Interviewer: The target is ATP synthase subunit delta from Candidatus Purcelliella pentastirinorum: MRNYITLSKIYANAIFSYSLKNKCTLYWHNMLKLTTNIINNNKMNSFFLNHHSTKEQFDVLINLLDNYISFDFKNFIKIVLYNRGLIIIPYIFKQFVKLHDQYKNNIIVNIESAYKLNKSQLFNIRKIISKKITGNIKINCKINRFIFAGIIINIENLILDGSLLNKLNILKKGML

The starting binder is a nanobody: EVQLVESGGGLVQAGGSLRLSCVASGIDIRKRFIAWYRQPPGNERDWVATILGDSTFYADSVKGRFTVSRDNAKNTLYLQMNSLEPEDTATYYCWDFKKDIWGQGTLVTVSS

Predicted complex (target, then binder):
């Protein structure tokens, strides 16, 4: 196995998907960062280079990480060390960061309306959403004649707060 | 403040033994990653042995000859070095990971 970048993408995609499902992406980000910092420490590098046992590397890493290490992160580190070794973890972190940044930057807004929305209406919707949400906003519009009047707005991949919902409701009412 | 003070180095003939001490102050060694390193003449510092919690770890070059231990009452880490070889000649240091500090070192010379 000579391509750490390709392998690191596979691992990073798997754990990013897991962390999204379990709503713990920030935890995984921070733990991967801490692990990478330990591995890249120039004094610890001397230790790791002289230490050939995978079990010993695992035990040291887990003990140097915080007392609050999750079972799932501990198990991930074990799997990576036993299958690919210590050196791939910084590459996994780099790929995880890319996935995390891409996810935060892509917000999907689905709009259904009885009638075609004009450019001004779409601009106002984007403006309101942009005030509360950081990232690229992709708006998908769909005409649904079964909606008697008004619009339906669904926002994917986002935790909504009450102030955003209230502003969207005001906008919906103004469009009737 | 945190200090580490090594002692116990000296001149010894090949096949002999020495016990090094690393006295810690300002920290409790019971839960620390504290490691012995050595710097042979003209070379970089290399890891030798460490204790972490109840676990001990050794470089392959010293396994079976060196033993790391601690005395919690004296807050002291020990390195028992047996069957010494000329290649073990070095300045020996202890290092604390958490504070990133070194002791001043103790010189061990193993003669043929």
């Amino acid at each position: 196995m000579r391509n750490y970048i390709t392998l690191s993408k596979i691992y990073a995609n798997a754990i990013f998907s897991y962390s999204l499902k379990n709503k713990c992406t920030l935890y995984w980000h921070n733990m991967l960062k801490l692990t990478t910092n330990i591995i890249n420490n120039n004094k610890m590098n001397s230790f790791f280079l002289n230490h050939h046992s995978t079990k010993e590397q695992f035990d040291v890493l887990i003990n140097l990480l915080d007392n609050y290490i999750s079972f799932d992160f501990k198990n991930f580190i074990k799997i990576v060390l036993y299958n690919r070794g210590l050196i791939i973890i910084p590459y996994i972190f780099k790929q995880f960061v890319k996935l995390h940044d891409q996810y935060k930057n892509n917000i999907i807004v689905n709009i259904e309306s009885a009638y075609k929305l004009n450019k001004s209406q779409l601009f106002n919707i984007r403006k309101i959403i942009s005030k509360k949400i950081t990232g690229n906003i992709k708006i998908n519009c769909k005409i649904n004649r079964f909606i008697f009047a008004g619009i339906i707005i669904n926002i994917e991949n986002l935790i909504l707060d009450g102030s955003l919902l209230n502003k969207l409701n005001i906008l919906k009412k103004g469009m009737l | 403040e945190v200090q580490l003070v090594e002692s116990g180095g000296g001149l010894v003939q090949a096949g002999g033994s020495l016990r090094l001490s690393c006295v810690a102050s300002g920290i409790d060694i019971r839960k620390r990653f504290i490691a012995w390193y050595r710097q042979p003449p003209g070379n970089e510092r290399d890891w030798v042995a460490t204790i972490l919690g109840d676990s001990t770890f050794y470089a392959d070059s010293v396994k079976g000859r060196f033993t790391v231990s601690r005395d919690n009452a004296k807050n002291t880490l020990y390195l028992q070095m047996n069957s010494l070889e000329p290649e073990d000649t070095a300045t020996y240091y202890c290092w604390d990971f958490k504070k990133d500090i070194w002791g001043q070192g103790t010189l061990v010379t193993v003669s043929s």

Which site are we discussing?

Designer: A largely helical stretch of the target from Ile38 to Leu64, with loop residues at Asn41 and Asn50 to His52. Numbering is sequential along each chain, with no antibody scheme. Every structure and binding effect here is computed rather than measured. Each design modifies the template, the best sequence so far. Initially that is the starting nanobody, which has no reliably predicted pose.

Interviewer: Could p.Phe33Ala in CDR1 with p.Leu52Asn in CDR2 boost binding?

Designer: No, predicted binding falls. Both substitutions remove hydrophobic surface, which may matter, but neither version docks convincingly enough to show why.

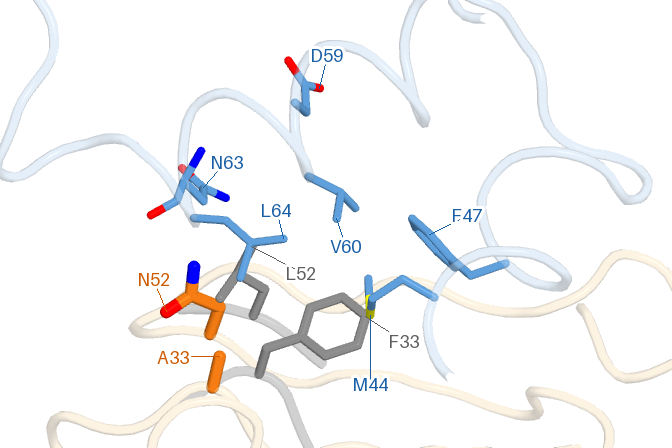
p.Phe33Ala and p.Leu52Asn with target Met44, Phe47, Val60 and Leu64, showing old side chains in gray, new ones in orange and target residues in blue. Throughout, dashed lines are the polar contacts of just the one model drawn; the discussion ignores those that don't recur across predictions.

Interviewer: Does p.Phe57Asp in CDR2 improve binding, or is it a liability?

Designer: It's a predicted liability. An aromatic ring becomes a small acid, though with the pose still uncertain, no contact explains the loss.

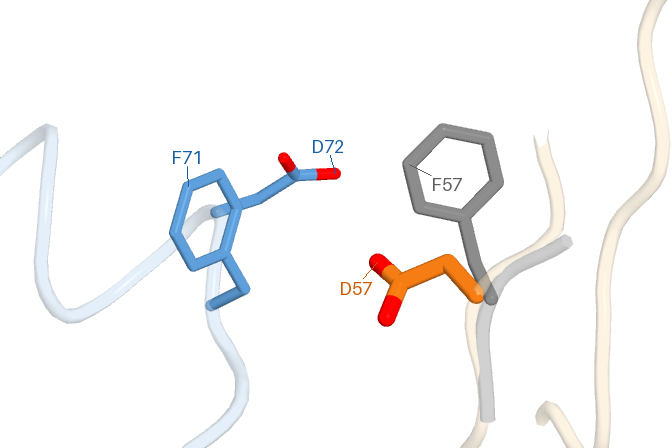
p.Phe57Asp with target Phe71 and Asp72, the old binder laid onto the new pose.

Interviewer: Is p.Thr50Asp in CDR2 with p.Phe97Val in CDR3 an improvement or a regression?

Designer: A computed regression. The pair adds a charge and removes a ring. The placement stays unresolved, and neither substitution can be singled out.

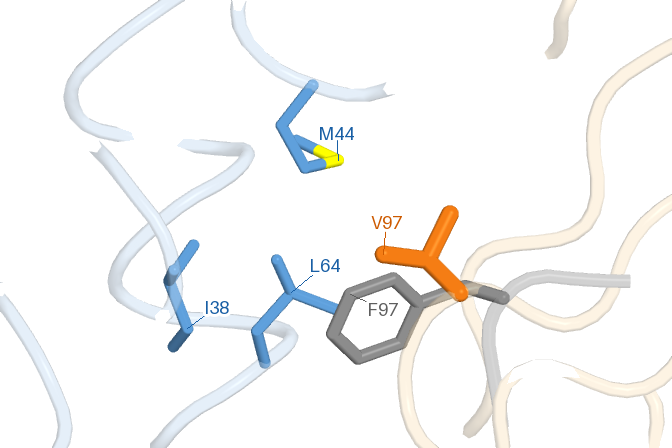
p.Phe97Val with target Ile38, Met44 and Leu64.

Interviewer: Tell me if p.Asp28Thr in CDR1 with p.Leu52Ile compromises binding.

Designer: Yes, in the prediction it does. One removes a charge and the other moves a side-chain branch toward the backbone, but there are no trustworthy contacts to interpret.

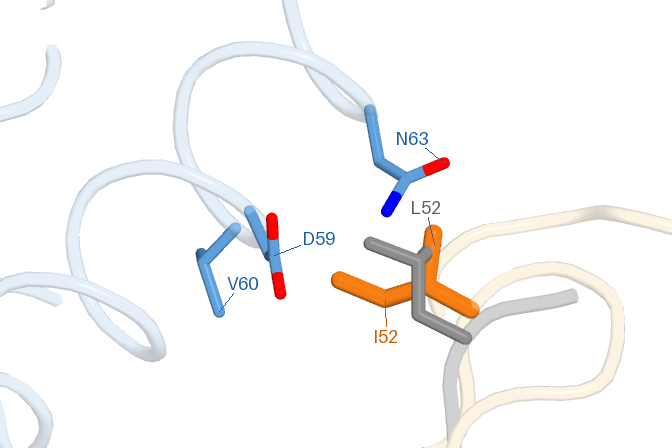
p.Leu52Ile with target Asp59, Val60 and Asn63.

Interviewer: Can p.Phe97Leu alone be regarded as beneficial?

Designer: No, it is modelled as detrimental. Leucine is also hydrophobic, so the ring's size or shape may count, although the pose remains unsettled.

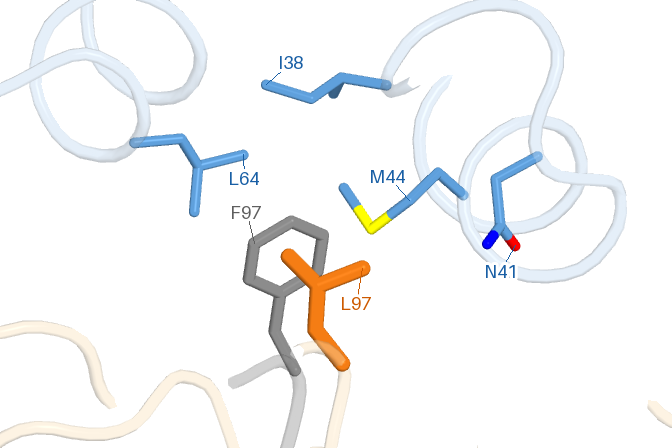
p.Phe97Leu with target Ile38, Asn41, Met44 and Leu64.

Interviewer: Does p.Ser55Arg with p.Phe57Tyr, both in CDR2, tend to improve or spoil binding?

Designer: It tends to improve predicted binding, and this becomes the template. A credible pose emerges. Binder Arg55 lies against target Asp59 and forms a salt bridge with it, despite the like charge of target Lys55 nearby. Binder Tyr57 rests on target Phe47, His52, Glu56 and Val60. A ring with a polar tip plausibly suits that mixed surface, but the substitutions share the credit.

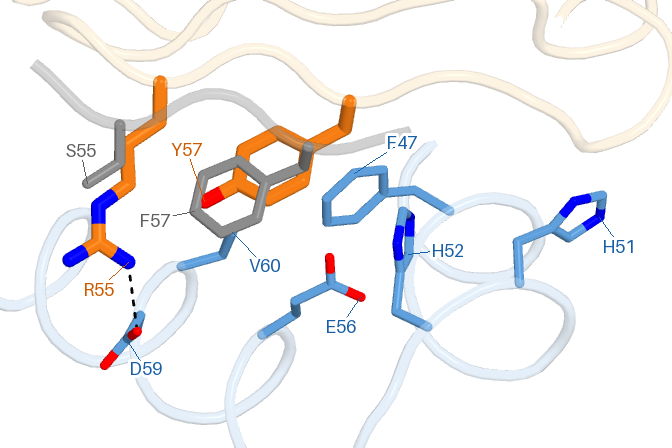
p.Ser55Arg and p.Phe57Tyr with target Phe47, His52, Glu56, Asp59 and Val60.

Interviewer: Could p.Asp28Thr with p.Arg30Ser, both in CDR1, strengthen binding?

Designer: No, predicted binding stays about level, so the template stands. Neither position holds a steady target contact before or after. Elsewhere, binder Thr50 loses its packing against target Phe47.

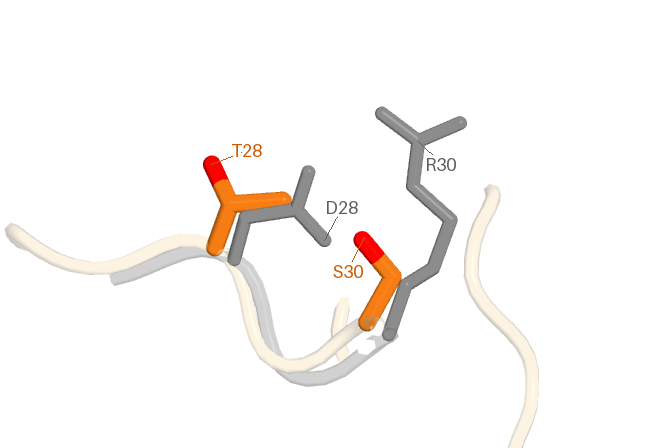
p.Asp28Thr and p.Arg30Ser, with no target residue close enough to draw.

Interviewer: Does p.Leu52Phe help, or is it a liability?

Designer: It helps predicted binding and is carried forward. Binder Leu52 touches target Val60 and Asn63; phenylalanine keeps both and reaches Leu64. Covering more of that hydrophobic helix face probably outweighs the loss of binder Thr50's contact with target Phe47.

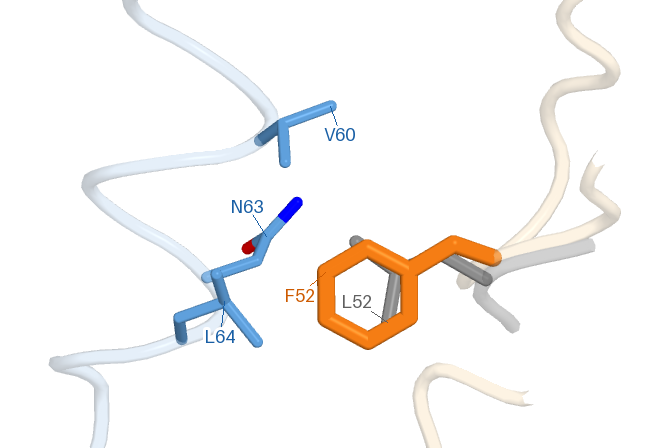
p.Leu52Phe with target Val60, Asn63 and Leu64.

Interviewer: Is p.Ile34Val in CDR1 with p.Asp54Gly in CDR2 an improvement or a regression?

Designer: A computed improvement, and both join the template. Neither position consistently touches the target in either version, so contacts don't explain it. An effect on loop shape is possible.

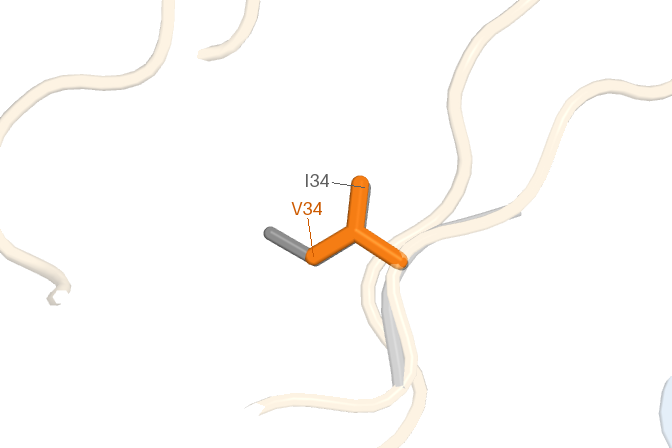
p.Ile34Val, with no target residue close enough to draw.

Interviewer: Tell me if p.Asp28Thr by itself compromises binding.

Designer: It doesn't; it strengthens predicted binding and is kept. Position 28 still has no lasting target contact, but binder framework Lys63 gains a hydrogen bond to the backbone of target His51. The benefit seems indirect. The earlier designs with this substitution each had a second change and a different template.

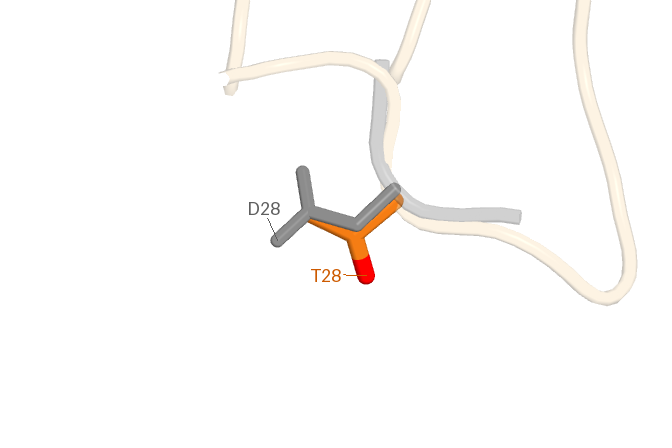
p.Asp28Thr, with no target residue close enough to draw.

Interviewer: Can p.Tyr57Gly be regarded as beneficial?

Designer: No, it is predicted to be severely detrimental. Binder Tyr57 spans target Phe47, His52, Glu56 and Val60. Glycine has no side chain to fill that space, and the model no longer places the binder reliably, suggesting that the ring is an anchor.

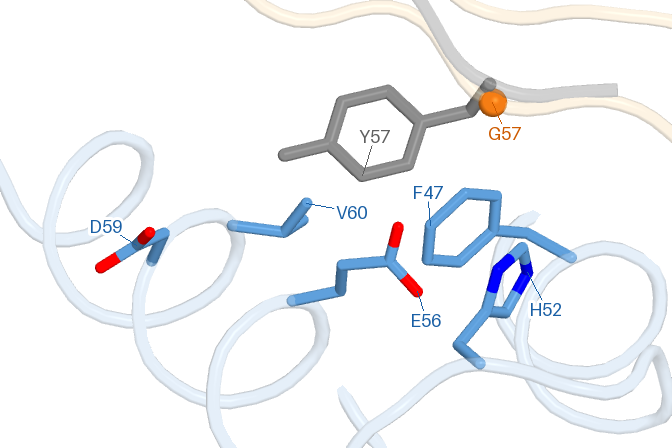
p.Tyr57Gly with target Phe47, His52, Glu56 and Val60, the variant laid onto the earlier design's pose.

Interviewer: Does p.Phe33Met with p.Tyr57Thr tend to improve or spoil binding?

Designer: It spoils predicted binding badly. Binder Phe33 sits on target Met44, Val60 and Leu64, beside the patch Tyr57 covers. With a flexible methionine and a short threonine replacing the rings, no dependable pose remains. Losing Tyr57 might suffice, so methionine's own cost is unknown.

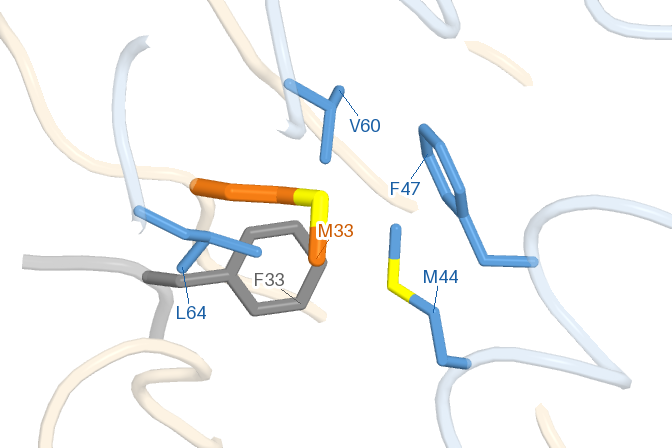
p.Phe33Met with target Met44, Phe47, Val60 and Leu64.

Interviewer: Could p.Phe52Thr boost binding?

Designer: No, computed binding drops sharply. Threonine hydrogen-bonds to target Asn63 but gives up the ring's packing on Val60, Asn63 and Leu64. Binder framework residues Trp47 and Asp60 also lose backbone hydrogen bonds to target Ser46 and Asn50, respectively, and Trp47 stops resting on Ser46. Binder Thr50 and Arg55 gain packing on target Phe47 and Asp59, apparently too little to compensate. We keep Phe52.

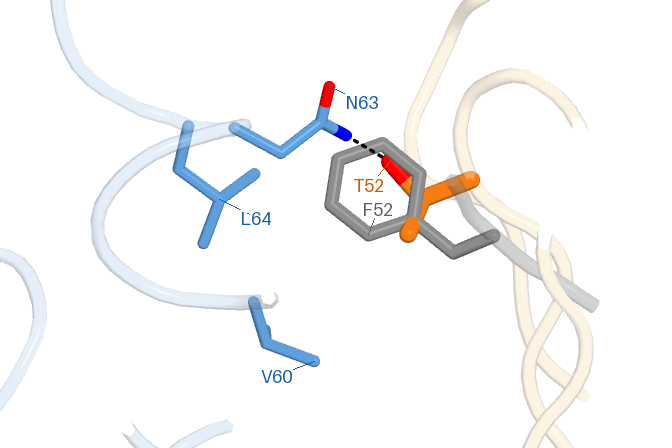
p.Phe52Thr with target Val60, Asn63 and Leu64.

Interviewer: Does p.Gly53His in CDR2 improve binding, or is it a liability?

Designer: It improves predicted binding and enters the template. Glycine only grazes target Asn63, whereas histidine lies against it. A polar ring seems a good partner for that amide, even though binder Tyr57 loses touch with target His52.

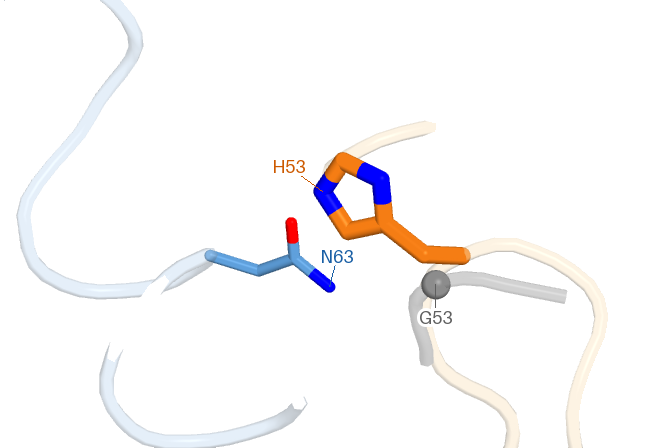
p.Gly53His with target Asn63.

Interviewer: Is p.Trp95Tyr in CDR3 an improvement or a regression?

Designer: A large modelled regression. Binder Trp95 packs against target Lys43 and Met44, whose long side chains suit a broad ring. With tyrosine the pose becomes uncertain, so being aromatic is apparently not enough here.

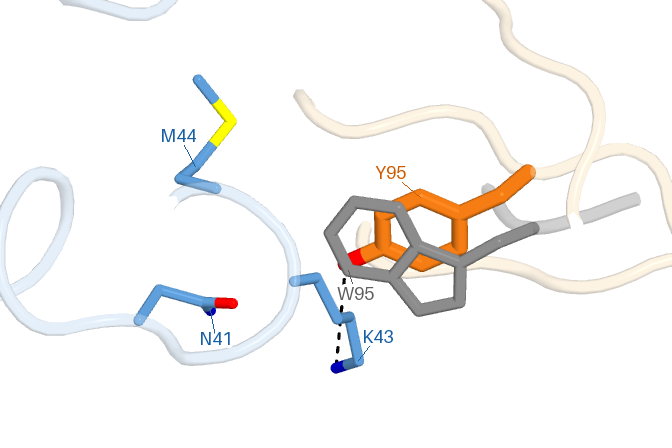
p.Trp95Tyr with target Asn41, Lys43 and Met44.

Interviewer: Tell me if p.Tyr57Ile with p.Phe97Leu compromises binding.

Designer: Yes, predicted binding suffers greatly, and the template stands. Binder Ile57 keeps target Phe47 but loses Glu56 and Val60, while binder Leu97 keeps target Met44 and Leu64 but loses Ile38. Binder Asp60 also loses its contacts with target Asn50 and its hydrogen bond to the His51 backbone. New packing by binder Arg55 on target Asp59 and binder Trp95 on target Asn41 doesn't rescue it. Both replacements seem to cover too little surface, though their costs can't be separated.

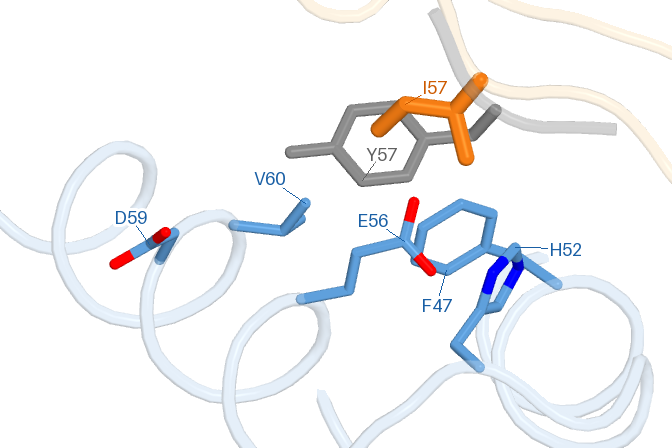
p.Tyr57Ile with target Phe47, His52, Glu56 and Val60.

Interviewer: Which design comes out best overall?

Designer: The one carrying p.Asp28Thr, p.Ile34Val, p.Leu52Phe, p.Gly53His, p.Asp54Gly, p.Ser55Arg and p.Phe57Tyr. It has a confidently modelled interface and is predicted to bind far better than the start.

Its sequence is: EVQLVESGGGLVQAGGSLRLSCVASGITIRKRFVAWYRQPPGNERDWVATIFHGRTYYADSVKGRFTVSRDNAKNTLYLQMNSLEPEDTATYYCWDFKKDIWGQGTLVTVSS

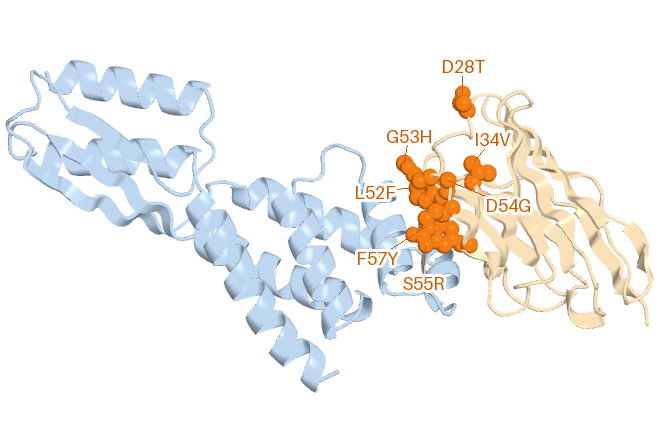
The final complex, with the target pale blue, the binder pale orange and side chains that differ from the start as orange spheres.

Interviewer: So what does this target want from a binder?

Designer: The predictions favor large aromatic side chains over the target's hydrophobic patch of Ile38, Met44, Phe47, Val60 and Leu64. The binder supplies Phe33, Phe52, Tyr57, Trp95 and Phe97, with the clearest single-substitution evidence at 52, 57 and 95.

Around that patch, the favored design has polar partners: binder His53 against target Asn63, and salt bridges from binder Arg55 to target Asp59 and binder Asp100 to target Lys43. The framework contributes too, though these positions were never varied. Binder Tyr37 and Trp102 meet target Lys43, binder Trp47 lies along target Ser46, Phe47, Asn50 and His52, and binder Asp60 and Lys63 hydrogen-bond to the target loop around His51.

The predictions argue against shrinking the aromatic anchors, even to other hydrophobic residues, and against trading their broad packing for an isolated hydrogen bond.